This site mixes charge with modest hydrophobic surface. A lysine-rich helix runs into a loop bearing both acidic and greasy side chains, with another helix nearby. Because a lysine offers a charged tip and a hydrocarbon stem, a binder can either pair with it or lie against it.

The target is a zinc finger DksA/TraR C4-type domain-containing protein from an unclassified Helicobacter: MRHLEILKLGDVLNERLKHLEGISLAQTRHIKELNGQDIRDNADAVFLRSQIRLETSVLEKYHTEISEIKNSLKKIETKIYGVCEMCDDDISIERLRLKPHAKYCTSCRTIYEDHKSKEEL

The starting binder is a nanobody, numbered sequentially along the chain like the target: QVQLVESGGGLVQAGGSLRLSCAASESSISDYAMGWFRQAPGPEREFVATITADGDDTYYRNSVKGRFTISRDNAKNTVYLQMNNMKPEDTAVYYCAAWDPSRLSINDEDDYWGQGTQVTVSS

Modelled complex:
């Protein structure tokens, strides 16, 4: 039953959210520690700045996924999860299991991708 | 137990506006997510707009986005649907619903529904 499968996805998303929030806090602390290190020469400064930029980029990806999960959970709570934002049809459960934050059904996703490519020309 | 009563339906010309109201009684709606659903001739009832209990987030069916606005006034225990630039395809019976988002049921048996109000858009 579609409703039951959506609730199961909600449980998976909640567990993923807890995990991401935990590692995001840990990564934030680590970046703070890196920023506080004493730098003794130019080679150390270049390496440290490079490491901070990499870890900040990873942290930004965690925050993006956290935001996506929170939005999807709100859609479940408001009974609109899994509705295609282009055609209003249901997005298949199979697609939602693979891409829980999908905004479009498969056919509308194709149309969206084609439009974005042409718009950038 | 929440009792919901819709009002504001009727006949409107294409391009016109209507404002639906859903007055709740017996209980406060402050802890409930709310929504408007509609049923045209046919077996399926479709969502139109939903709003979170705190009112911070609203969601719309794509075909009504930009034309319809859901809002809530917890002091008046009422949820509204402002419908602008109406089209013949908006013709349906509109239902107000309330549910506890923290206790979603498998079969939606704990949801509260109004009796519906007819909206008819003539060309």
């Amino acid at each position: 039953m579609r409703h039951l499968e959506i609730l199961k996805l909600g449980d998976v998303l909640n567990e993923r959210l807890k995990h991401l929030e935990g590692i995001s806090l840990a990564q934030t602390r680590h970046i703070k520690e890196l920023n506080g290190q004493d730098i003794r020469d130019n080679a150390d400064a270049v390496f440290l700045r490079s490491q901070i930029r990499l870890e900040t980029s990873v942290l930004e990806k965690y925050h993006t996924e956290i935001s996506e999960i929170k939005n999807s959970l709100k859609k479940i709570e408001t009974k609109i999860y899994g509705v295609c934002e282009m055609c209003d049809d249901d997005i298949s459960i199979e697609r939602l299991r693979l891409k829980p934050h999908a905004k479009y059904c498969t056919s509308c996703r194709t149309i969206y991708e084609d439009h974005k490519s042409k718009e950038e020309l | 137990q929440v009792q919901l009563v819709e009002s504001g339906g009727g006949l409107v010309q294409a391009g016109g506006s209507l404002r639906l109201s859903c007055a709740a009684s017996e209980s406060s709606i402050s802890d409930y997510a709310m929504g408007w659903f509609r049923q045209a001739p046919g077996p399926e009832r479709e969502f139109v707009a939903t709003i979170t209990a705190d009112g911070d987030d609203t969601y719309y069916r794509n075909s009504v986005k930009g034309r319809f606005t859901i809002s809530r006034d917890n002091a008046k225990n009422t949820v509204y649907l402002q419908m602008n630039n109406m089209k013949p395809e908006d013709t349906a019976v509109y239902y107000c619903a309330a549910w506890d988002p923290s206790r979603l049921s498998i079969n939606d048996e704990d949801d509260y529904w109004g009796q519906g109000t007819q909206v008819t858009v003539s060309s």

Every structure and effect described here comes from computational prediction, not measurement.

## Candidate 1

W99Q/S105M is a far poorer predicted binder, so the starting design remains the parent sequence. In the parent's CDR3, Trp99 hydrogen-bonds to the backbone of target Glu77 and rests against Thr78 and Lys79, while the Ser105 backbone bonds to target His3. The candidate cannot be placed reliably. Losing the broad indole is a plausible cause, though Met105 may contribute.

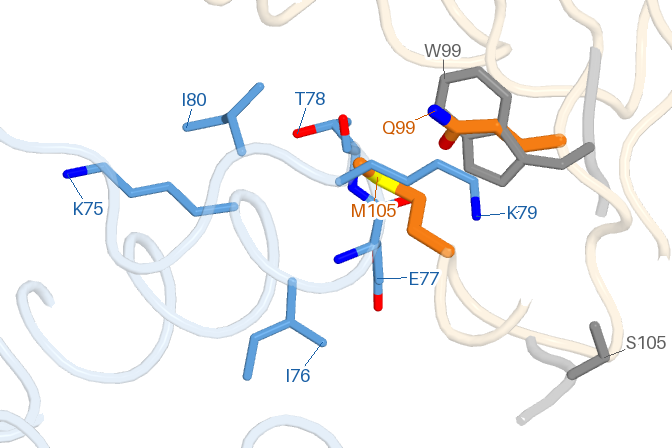
W99Q/S105M laid onto the parent's pose near target Glu77, Thr78 and Lys79, with old side chains gray, new ones orange and target residues blue. Here and below, any dashes link polar atoms that lie close in one sampled model; a bond that most other predictions lack is treated as absent in the text.

## Candidate 2

With M34A/D57Y, predicted affinity is higher, and this becomes the parent sequence. In CDR2, Tyr57 gives up the aspartate's salt bridge to target Lys74 but still lies against that residue, perhaps because a ring suits the lysine's stem. Position 34 in CDR1 makes no lasting target contact either way, although an indirect effect is possible.

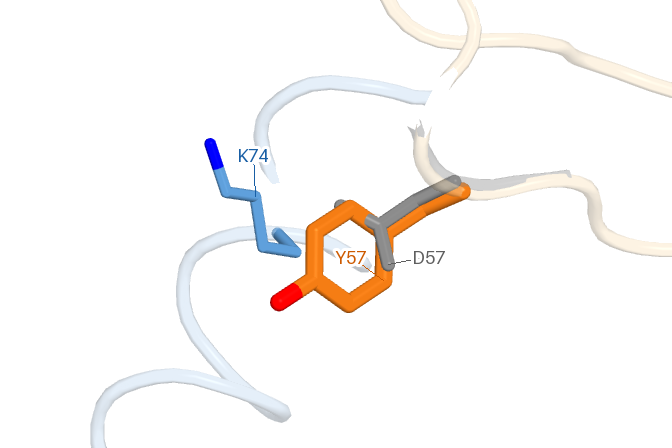
D57Y beside target Lys74.

## Candidate 3

L104P/S105N leaves predicted affinity about the same and is not kept. In CDR3, Pro104 retains the leucine's contacts with target Leu7 and Ile76 and adds Glu77. Asn105 hydrogen-bonds to target His3, as the serine's backbone did, and its own backbone bonds to Lys79. The extra contacts bring no evident gain.

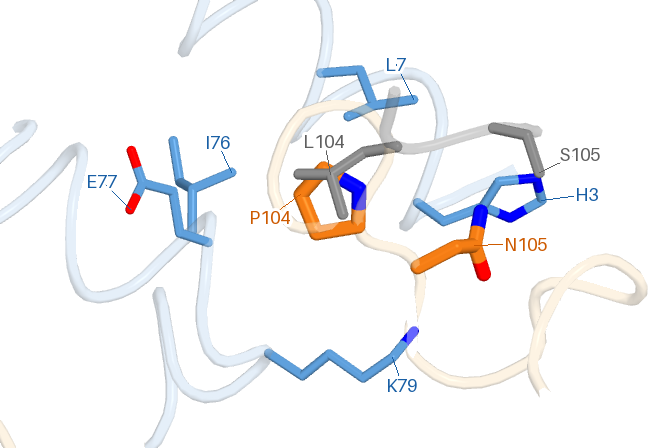
L104P/S105N among target His3, Leu7, Ile76, Glu77 and Lys79.

## Candidate 4

T52R/Y59F underperforms in silico, and the parent stands. Thr52 in CDR2 only grazes target Lys74 and Thr78. Arginine presses against both and forms a salt bridge with Glu77, but puts positive charge near Lys74. Phe59 keeps target Ile80 and reaches Glu85, losing the tyrosine's contacts with Lys74, Lys75 and Thr78. Arginine's bulk and charge may be displacing this part of CDR2.

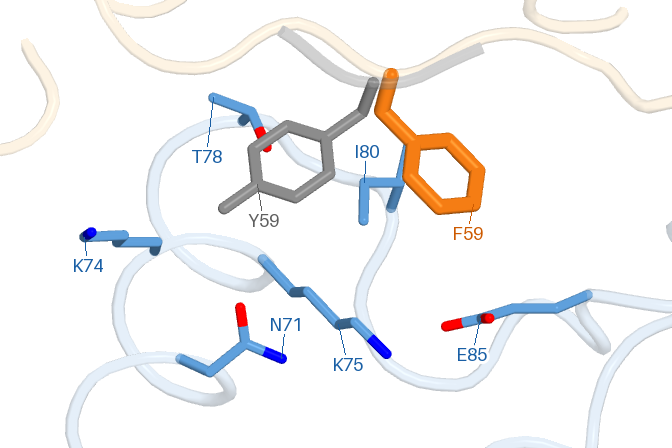
Y59F with target Lys74, Lys75, Thr78, Ile80 and Glu85.

## Candidate 5

Predicted affinity is lower for W99L/L104F, which is set aside. Leu99 still covers target Thr78 and Lys79 but lacks the indole NH to bond with the Glu77 backbone. Phe104 loses target Ile76 and only brushes Leu7. Either loss could matter, and a new hydrogen bond from binder Tyr59 to target Asn71 apparently does not compensate.

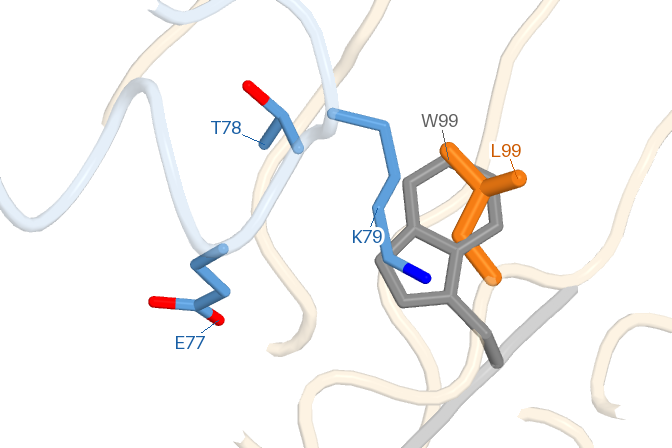
W99L beside target Glu77, Thr78 and Lys79.

## Candidate 6

W99E/I106K underperforms by a wide margin in silico and is dropped. No dependable pose emerges. The substitutions put charges where CDR3 had Trp99 against target Thr78 and Lys79, and Ile106 against Leu4. Both spots may prefer uncharged bulk.

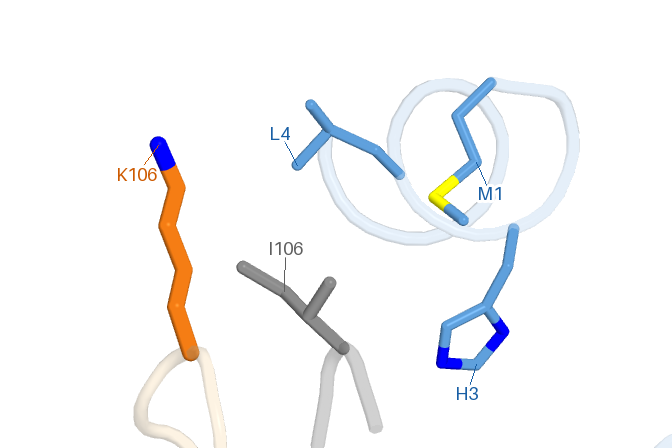
I106K laid onto the parent's pose near target Met1, His3 and Leu4.

## Candidate 7

Y57D/P101G is a poorer predicted binder, so the parent is retained. Asp57 restores the salt bridge to target Lys74, while Gly101 in CDR3 nearly loses the proline's contact with Glu77. The result fits a preference for a ring at 57, but glycine may also loosen the loop.

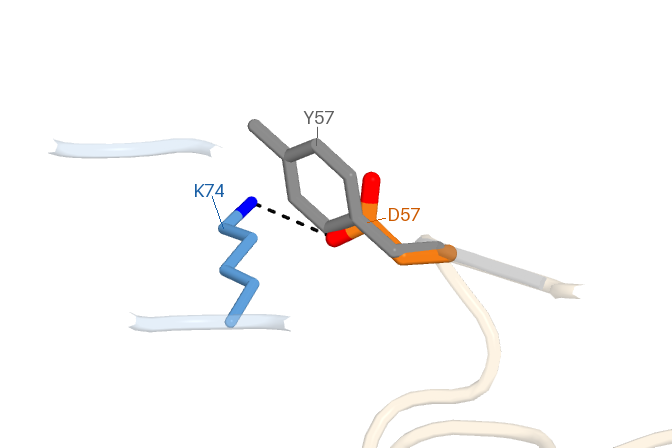
Y57D beside target Lys74.

## Candidate 8

Y59F/D111I outperforms the parent in silico and replaces it. Phe59 keeps the tyrosine's contacts with target Lys74, Lys75, Thr78 and Ile80 and adds Asn71. In CDR3, Ile111 trades a salt bridge with target Lys79 for packing against it, which may spare the cost of stripping water from a carboxylate. Y59F also appeared in candidate 4, so its effect may depend on its neighbors, or Ile111 may supply the gain.

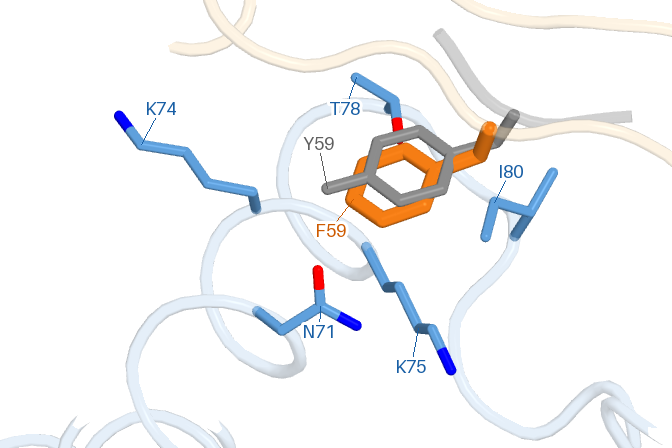
Y59F against target Asn71, Lys74, Lys75, Thr78 and Ile80.

## Candidate 9

For S105N/I106V, predicted affinity is essentially unchanged, and the parent stays. Asn105 sits more closely on target His3 than serine did, and its backbone bonds to Lys79. The shorter Val106 keeps His3 but loses Leu4. These shifts may cancel, or may simply matter little.

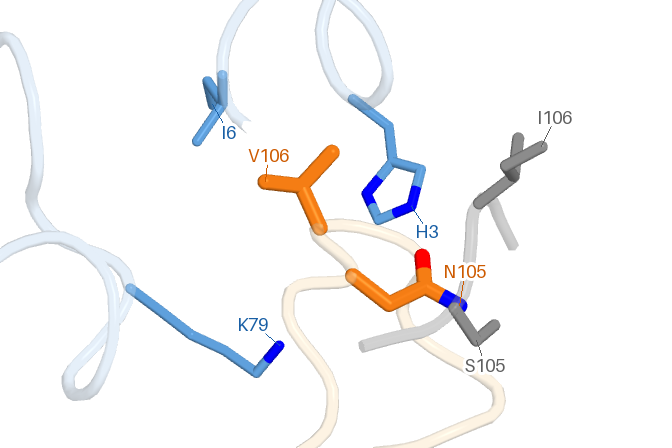
S105N/I106V near target His3, Ile6 and Lys79, with the old binder laid onto the new pose.

## Candidate 10

Y57I/F59D has much lower predicted affinity and is discarded. The nanobody docks differently: Ile57 meets target Ser57, Val58 and Lys61, and Asp59 forms a salt bridge with target Arg53. Removing both CDR2 rings from around target Lys74 probably undermines the original pose.

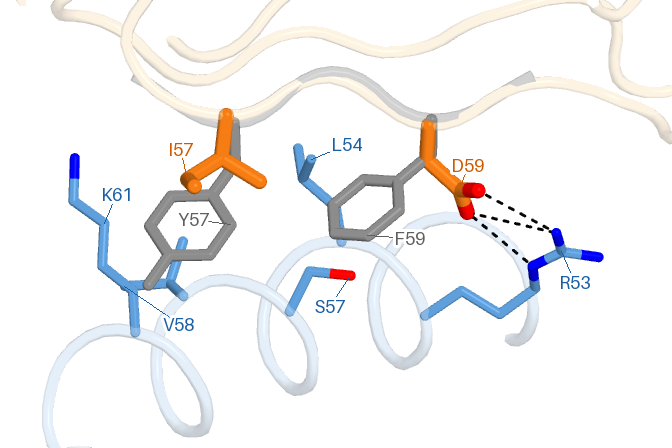
Y57I/F59D near target Arg53, Ser57, Val58 and Lys61, with the old binder laid onto the new pose.

## Candidate 11

Y57K/L104S is a poorer predicted binder and is not carried forward. Lys57 still touches target Lys74 and adds a hydrogen bond to Asn71, but brings a positive charge to a lysine-rich helix. The small, polar Ser104 scarcely reaches target Leu7, which leucine contacted. Either change could explain the decline.

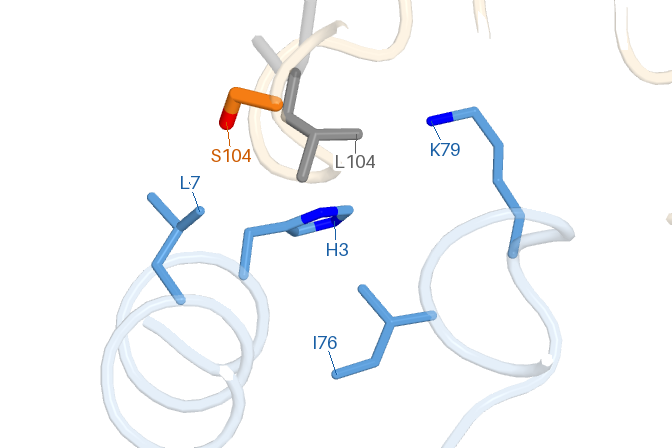
L104S near target His3, Leu7, Ile76 and Lys79.

## Candidate 12

Predicted affinity is far lower with Y57E/F59Y, leaving the parent in place. The pose is too uncertain to assign contacts. Tyr59 was compatible with earlier parents, so suspicion falls on Glu57, even though its charge complements target Lys74.

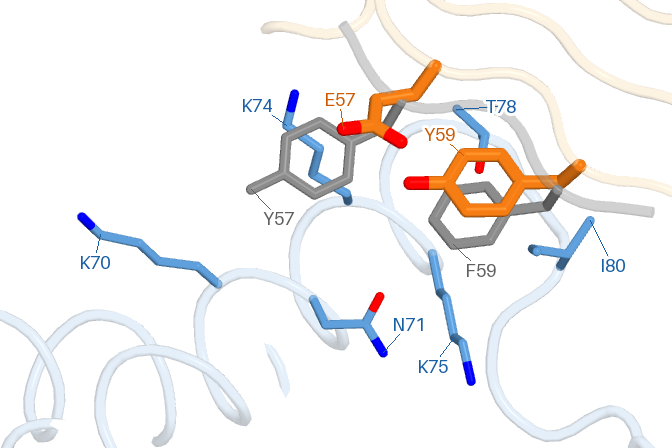
Y57E/F59Y near target Asn71, Lys74, Lys75, Thr78 and Ile80.

## Candidate 13

Y57H/D110S falls well short of the parent in silico and is rejected. His57 keeps contact with target Lys74 through a smaller, more polar ring, and binder Phe59 loses target Asn71. In CDR3, Ser110 forfeits the aspartate's salt bridge to target Lys79. With Asp111 already replaced, that charge pair may be hard to spare.

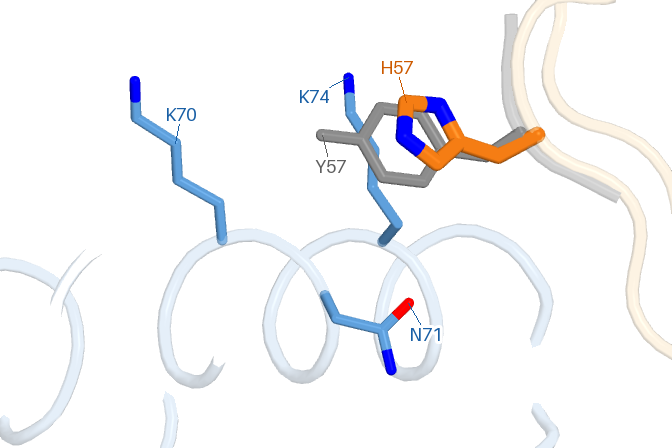
Y57H near target Lys70, Asn71 and Lys74.

## Candidate 14

T50V/I106Y is a better predicted binder and becomes the parent sequence. In CDR2, Val50 gives up threonine's hydrogen bond to target Thr78 but packs against both Thr78 and Ile80, plausibly a better match for that nonpolar patch. Tyr106 keeps target His3 and loses Leu4. Binder Thr52 and Pro101 now touch target Lys74 and Glu77 respectively, and Leu104 shifts from Leu7 to Lys79, so the gain may involve broader resettling.

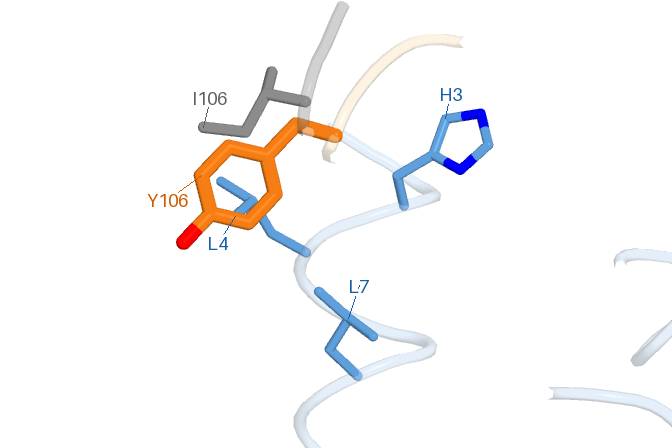
I106Y beside target His3, Leu4 and Leu7.

## Candidate 15

T52S/Y57L is a much poorer predicted binder and is not adopted. Ser52 loses threonine's contact with target Lys74 and only skims Thr78. Leu57 still touches Lys74, so the contacts hardly explain so large a drop. The flat face of tyrosine may matter more than hydrophobicity alone.

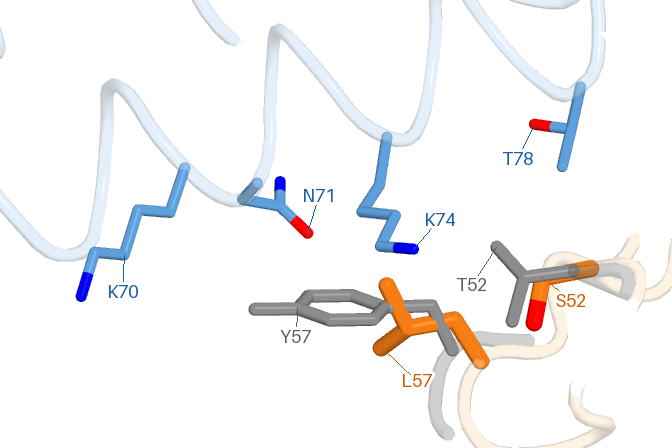
T52S/Y57L near target Lys70, Asn71, Lys74 and Thr78.

## What the predictions favor

The best design is candidate 14, carrying M34A/T50V/D57Y/Y59F/I106Y/D111I. Its predicted affinity is far higher than the starting design's, and its modelled interface is moderately confident.

Its sequence is: QVQLVESGGGLVQAGGSLRLSCAASESSISDYAAGWFRQAPGPEREFVAVITADGDYTFYRNSVKGRFTISRDNAKNTVYLQMNNMKPEDTAVYYCAAWDPSRLSYNDEDIYWGQGTQVTVSS

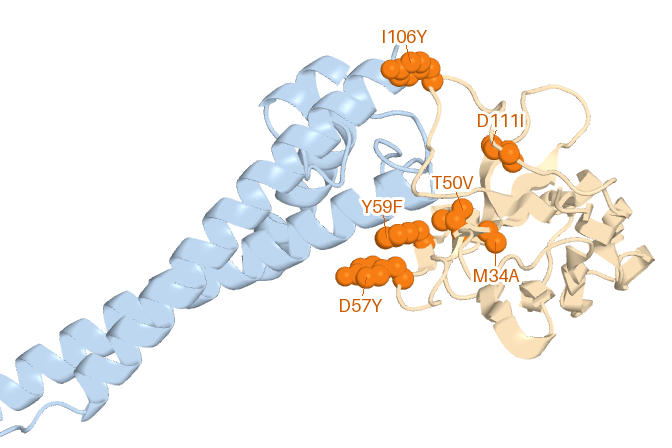
The final complex, with the target pale blue, the binder pale orange and side chains that differ from the start as orange spheres.

Substitutions always came in pairs, so single-position preferences are inferences. In CDR2, the predictions favor largely nonpolar cover for the target's helix and adjoining loop: Tyr57 and the compact Thr52 on Lys74, an aromatic ring at 59 spanning Lys74, Lys75 and Ile80, and Val50 on Thr78 and Ile80.

In CDR3, they favor Trp99, which combines packing with a hydrogen bond to the target's Glu77 backbone, and Pro101 against that same residue. Target Lys79 is met by both an acid, Asp110, and a hydrophobe, Ile111. Position 104 accepts leucine or proline, 105 serine or asparagine, and 106 uncharged aliphatic or aromatic side chains near target His3.

The framework contributes too, though it was never varied. Phe47 covers target Ile80 and Val83, Arg61 pairs with Asp88, and Asn62 and Ser63 hydrogen-bond to the Met86–Asp88 stretch.

The predictions discourage replacing Trp99 or Tyr57, removing Asp110, and placing positive charge near target Lys74. An added salt bridge is not enough to raise predicted affinity here when packing is lost elsewhere.